User: How does an antibody grip a surface where exposed aromatic rings sit among charged side chains and open backbone groups? The target is a TumE family toxin-antitoxin protein from Spirosoma.

Target: MKLRIEFIDESVLYTNEYITSTIRKYAFQWQTASDSWLVRWDNVPHFPKIASFPHHRHDYRTGQEVVTDSFDVVLIDVLIYIGDQLQKA

Starting antibody Fv: VH: DVQLVESGGGLVQPGGSRKLSCAASGFTDRFDYMHWVRQAPEKGLEWVAYIGHGGASKYYADTVKGRFTISRDNPKNTLFLQMTSLRSEDTAMYYCARQEEDFERGLNGMDVWGAGTTVTVSS VL: DIQLTQSPASLAVSLGQRVTISCRASESVDSNGSSYLQWYQQKPGQPPKLLIYAASNLLSGVPARFSGSGSGTDFSLNIHPVEEDDIAMYFCQQGFGLPFTFGGGTKLEIK

Model: It has to cover the rings while offering partners to the polar groups. All structures and effects here come from comparing predicted complexes, not from measurement. Numbering runs sequentially along each chain. Antibody residues are marked heavy or light, and the rest are the target's. The best design so far is the reference.

User: What comes of heavy G52R, heavy R105K and light F96Q together?

Model: Heavy Gly52 grazes Trp37, heavy Arg105 has no lasting contact, and light Phe96 rests on Pro45, Pro48 and Phe53. The modelled interface improves, making this mutant the reference. Heavy Arg52 lies against Trp37 despite the like charge of nearby Arg40, heavy Lys105 stays free, and light Gln96 keeps only Pro45. Heavy Tyr33 and Tyr50 also engage His46. Covering Trp37 may help, but no edit is isolated.

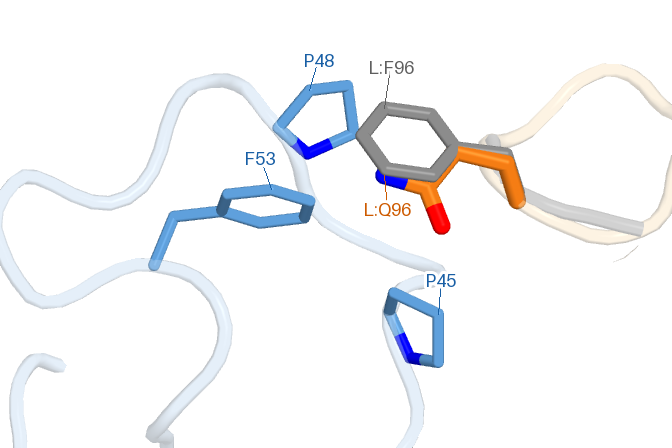
Light F96Q beside Pro45, Pro48 and Phe53, with the old side chain gray, the new one orange and target residues blue. Dashes in these pictures mark polar contacts in a single prediction; the text counts only contacts that most of the models share.

User: What about heavy G106L?

Model: The glycine only brushes Lys25. The edit is predicted to boost binding and is carried forward. The leucine finds no stable contact, but heavy Asn108 regains a hydrogen bond to the Pro45 backbone, and light Gln96 shifts to Phe53. The benefit may be indirect, through loop shape.

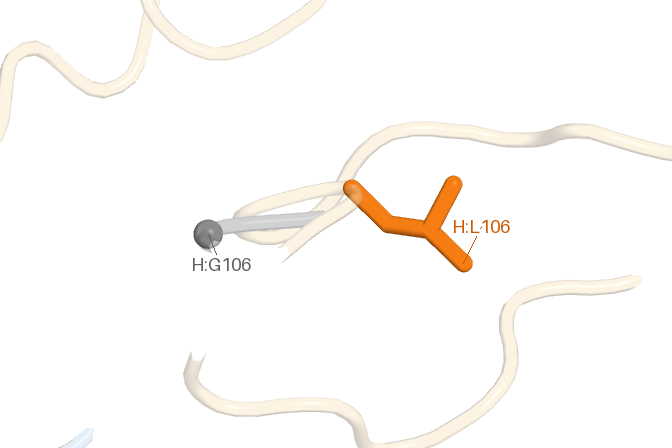
Heavy G106L, with the old binder overlaid on the new pose and no target residue near enough to draw.

User: And heavy S57A, E104L and N108L?

Model: Heavy Ser57 hydrogen-bonds to Glu65, heavy Glu104 leans on Tyr18, and heavy Asn108 bonds to the Pro45 backbone. The calculation strongly disfavors this mutant. No reliable pose emerges, perhaps because the nonpolar replacements cannot supply those hydrogen bonds.

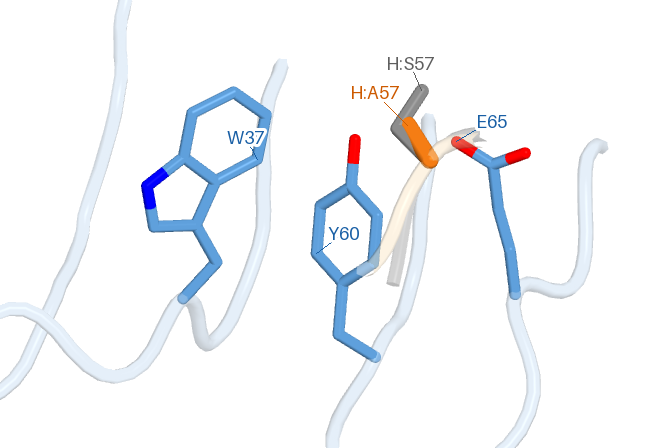
Heavy S57A near Trp37, Tyr60 and Glu65, with the mutant overlaid on the earlier pose.

User: How do heavy R30Q and A56P fare?

Model: Heavy Arg30 lies on Tyr14 and forms a salt bridge with Asp35, while heavy Ala56 touches Tyr60. The pair is computed to be favorable and joins the reference. Heavy Gln30 hydrogen-bonds to Gln31 and Trp37, and heavy Pro56 contacts both Trp37 and Tyr60. Trp37 also gains packing from heavy Phe31 and a hydrogen bond from the heavy Gly54 backbone. Enclosing this ring plausibly outweighs the lost salt bridge.

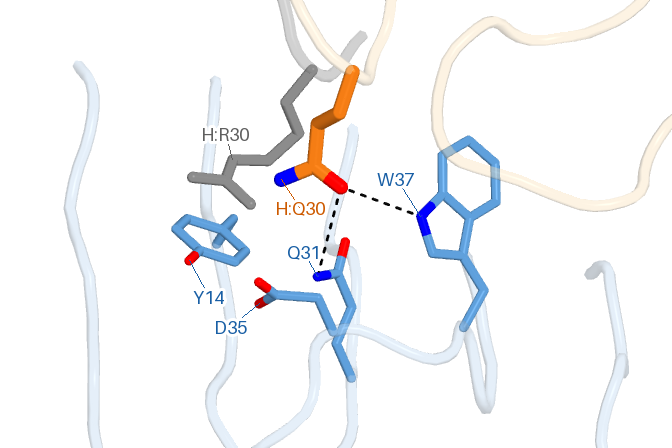
Heavy R30Q with Tyr14, Gln31, Asp35 and Trp37.

User: What happens with heavy Y50F, G55N and E104Q?

Model: Heavy Tyr50 sits against His46, heavy Gly55 skims Trp37, and heavy Glu104 meets Tyr18. The modelled interface deteriorates sharply. Heavy Phe50 and Gln104 keep those partners, but heavy Asn55 takes over Trp37 and Tyr60 from heavy Pro56. That displacement may be costly, though the lost hydroxyl or charge could matter too.

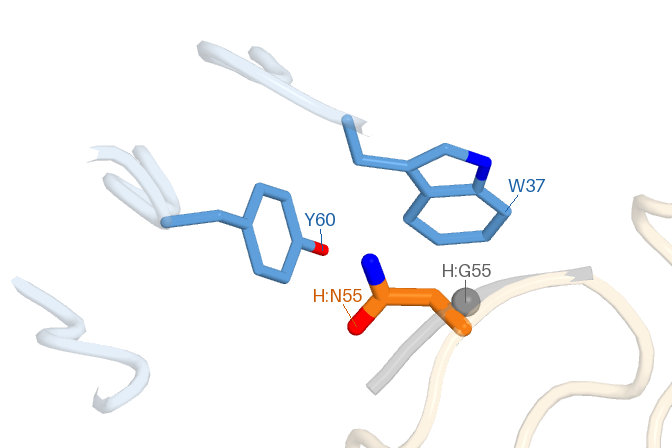
Heavy G55N beside Trp37 and Tyr60.

User: Suppose heavy Q30R is paired with light G95T?

Model: Heavy Gln30 bonds to Gln31 and Trp37, and light Gly95 hardly reaches Pro45. This is predicted to diminish binding greatly. The arginine recovers Tyr14 and Asp35, but heavy Phe31 and Gly54 lose Trp37, while light Thr95 adds little contact. This again suggests that Trp37 matters more than the salt bridge, although the threonine may share the blame.

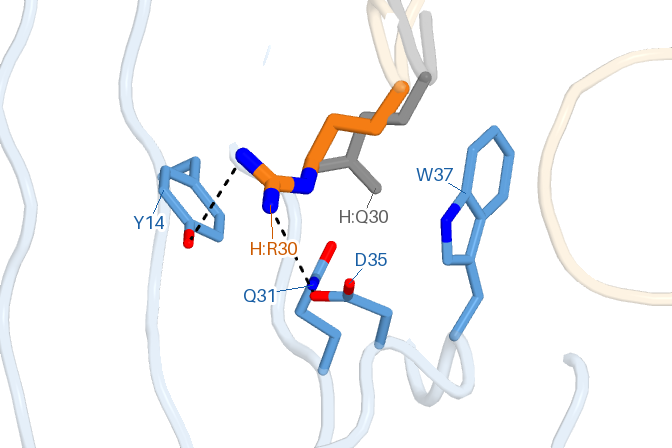
Heavy Q30R with Tyr14, Gln31, Asp35 and Trp37.

User: What of heavy F103Q with light F100L?

Model: Heavy Phe103 nestles among Asn16, Tyr18, Lys25, Tyr26, Ala27 and Val44, with its backbone bonded to Lys25. Light Phe100 lies against His46. The mutant is disfavored by the calculation. Heavy Gln103 retains only Asn16, and light Leu100 scarcely reaches His46. Both sites probably suit the broad face of an aromatic ring.

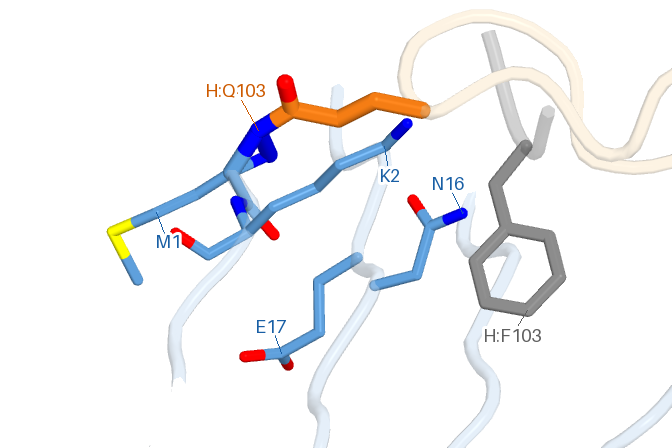
Heavy F103Q near Met1, Lys2, Asn16 and Glu17, with the old binder overlaid on the new pose.

User: And heavy S57I alone?

Model: The serine hydrogen-bonds to Glu65. Replacing it is computed to be highly unfavorable. Isoleucine touches Trp37, Tyr60 and Glu65, but the bond is gone and heavy Pro56 loses Trp37. A small hydroxyl apparently serves this carboxylate better than nonpolar bulk does.

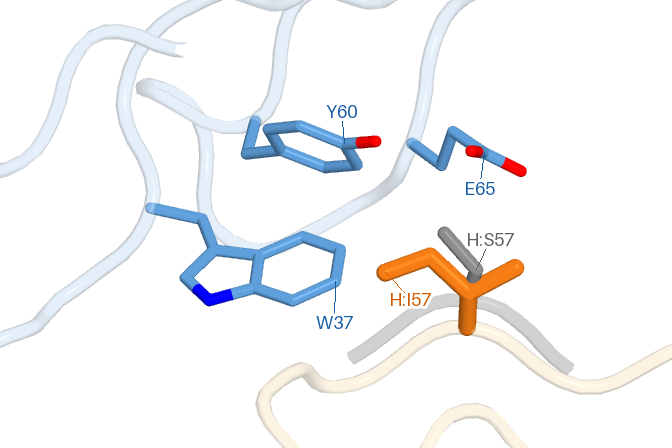
Heavy S57I among Trp37, Tyr60 and Glu65.

User: How about heavy G55T, heavy F103Y and light S34H?

Model: Heavy Gly55 skims Trp37, heavy Phe103 fills its pocket by Tyr18, and light Ser34 hydrogen-bonds to Lys25. The calculation heavily disfavors the combination and yields no trustworthy pose. Each edit adds bulk, so crowding is possible, but there are no contacts to show the cause.

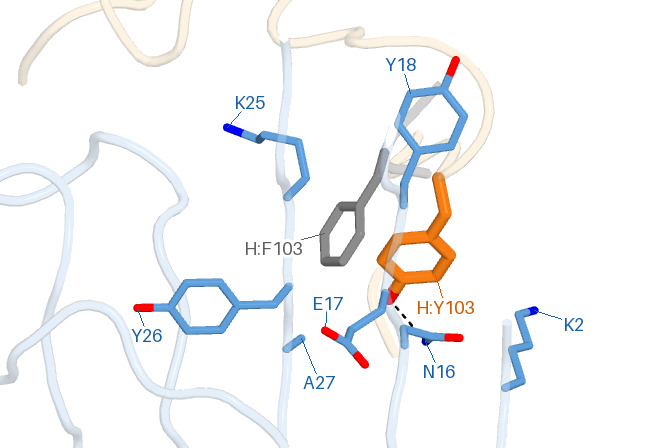
Heavy F103Y with nearby residues including Asn16, Tyr18, Lys25, Tyr26 and Ala27.

User: What does light L98S do?

Model: The leucine packs against His46 and Phe47 and shares a backbone-to-backbone hydrogen bond with His46. The edit is predicted to diminish binding. Serine keeps the bond but loses the packing, so nonpolar cover of these rings seems valuable in itself.

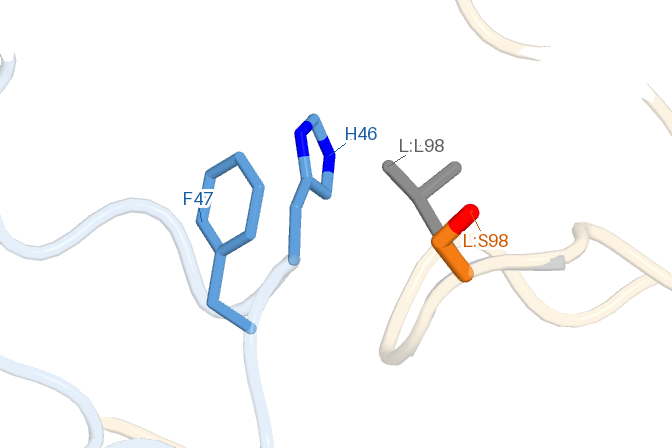
Light L98S beside His46 and Phe47.

User: And heavy Y50L with G55M?

Model: Heavy Tyr50 contacts His46, and heavy Gly55 lies at the edge of Trp37. Here the modelled interface deteriorates severely. Heavy Leu50 drops away from His46. Heavy Met55 reaches Trp37 and Tyr60, but heavy Gly54 loses its bond to Trp37. Either loss could be responsible.

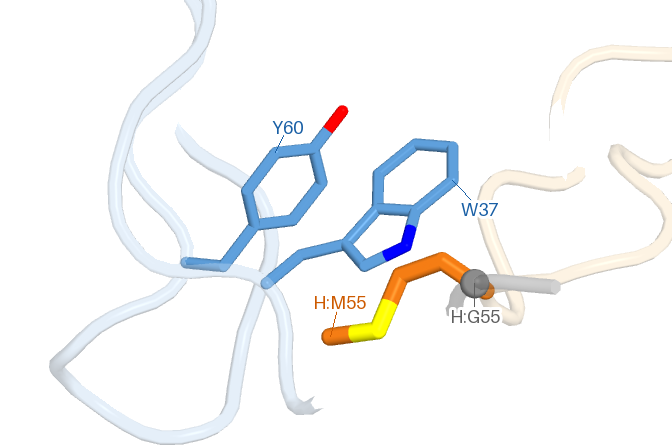
Heavy G55M beside Trp37 and Tyr60.

User: What about heavy G55Q by itself?

Model: The glycine makes only glancing contact with Trp37. The edit is computed to be unfavorable. Glutamine finds no consistent partner, and heavy Phe31, Gly54 and Pro56 all lose their Trp37 contacts. Glycine may permit a backbone turn that positions its neighbors.

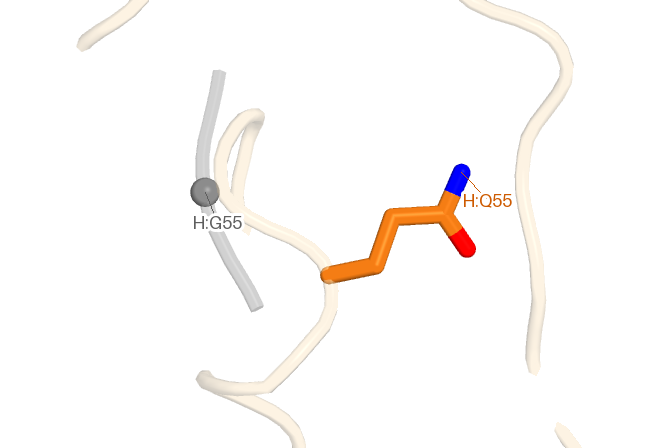
Heavy G55Q, with the old binder overlaid on the new pose and no target residue within drawing range.

User: And heavy G55P?

Model: It replaces the same glycine at the edge of Trp37. Binding is predicted to diminish drastically, and no dependable pose forms. Proline restricts the backbone severely, and a need for glycine's freedom would fit every replacement tried here.

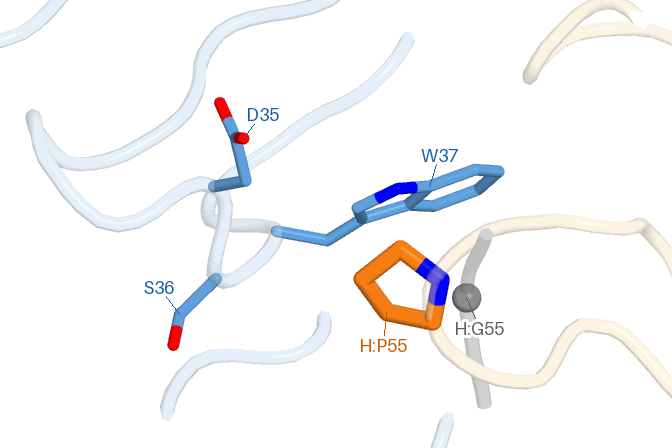
Heavy G55P near Asp35, Ser36 and Trp37.

User: How does heavy G54P fare?

Model: This glycine hydrogen-bonds to Trp37 through its backbone. The edit is strongly disfavored by the calculation. Proline touches Gln31, Asp35 and Trp37, but that bond disappears, along with the Trp37 contacts of heavy Gln30 and Phe31. Its rigid ring and missing amide hydrogen may both upset the arrangement.

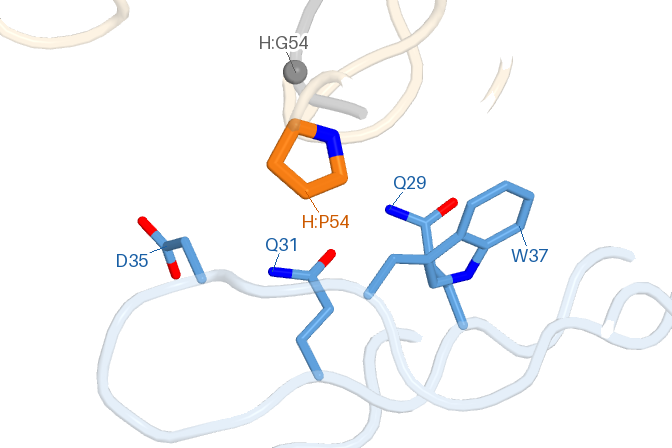
Heavy G54P among Gln29, Gln31, Asp35 and Trp37.

User: What follows from heavy E101D, light N32T and light G97I?

Model: Heavy Glu101 forms a salt bridge with Arg40, light Asn32 bonds to the Asn43 backbone, and light Gly97 brushes His46 and Pro48. The modelled interface deteriorates. Heavy Asp101 keeps the bridge, light Thr32 bonds to Lys25 and touches Asn43 and Pro54, and light Ile97 meets Pro48. However, heavy Tyr33 and Tyr50 leave His46, and heavy Phe103 loses its bond to Lys25, which may outweigh the gains.

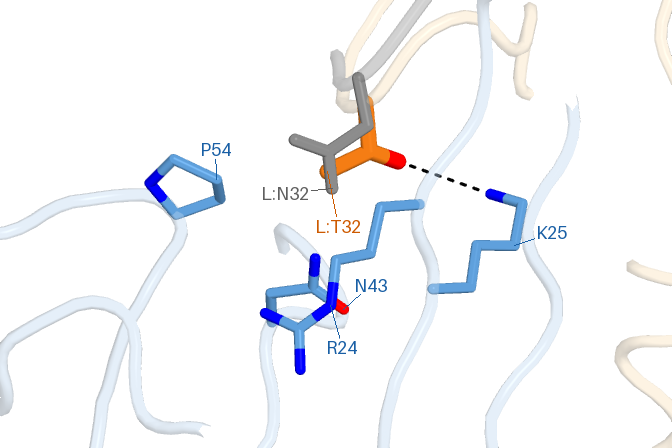
Light N32T with Arg24, Lys25, Asn43 and Pro54.

User: Which design comes out best?

Model: The reference carrying heavy R30Q, G52R, A56P, R105K and G106L with light F96Q. Its interface is confidently modelled, and it is computed to be far more favorable than the start.

Final design: VH: DVQLVESGGGLVQPGGSRKLSCAASGFTDQFDYMHWVRQAPEKGLEWVAYIRHGGPSKYYADTVKGRFTISRDNPKNTLFLQMTSLRSEDTAMYYCARQEEDFEKLLNGMDVWGAGTTVTVSS VL: DIQLTQSPASLAVSLGQRVTISCRASESVDSNGSSYLQWYQQKPGQPPKLLIYAASNLLSGVPARFSGSGSGTDFSLNIHPVEEDDIAMYFCQQGQGLPFTFGGGTKLEIK

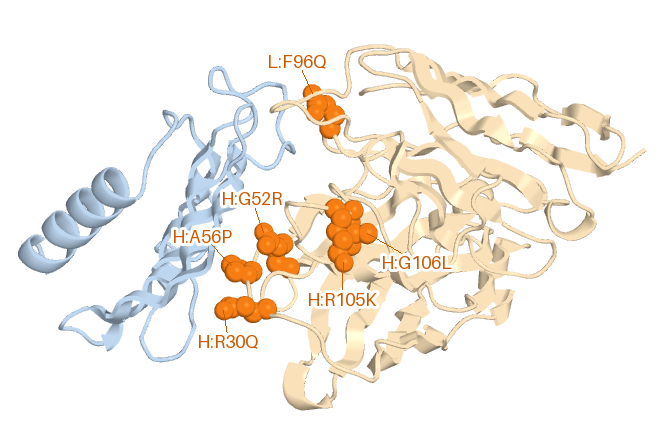
The whole final complex, with the target pale blue, the binder pale orange and side chains that differ from the start as orange spheres.

User: So what does this target want from a binder?

Model: The predictions favor enclosing Trp37 with heavy Gln30, Phe31, Arg52 and Pro56, while heavy positions 54 and 55 remain glycine. Around His46 and Phe47, they favor the nonpolar light Leu98 alongside the aromatic heavy Tyr33, heavy Tyr50 and light Phe100. Heavy Phe103 supplies a ring for the pocket by Tyr18. Glu65 suits the small hydroxyl of heavy Ser57, while heavy Glu101 pairs with Arg40 and heavy Asn108 with the Pro45 backbone. Support is clearest for heavy Gly54, Gly55, Ser57 and Leu106 and for light Leu98, where single edits isolate the effect.

The predictions argue against stripping cover from the target's rings, trading hydrogen bonds for nonpolar bulk, and adding side chains that win new contacts by displacing their neighbors from Trp37.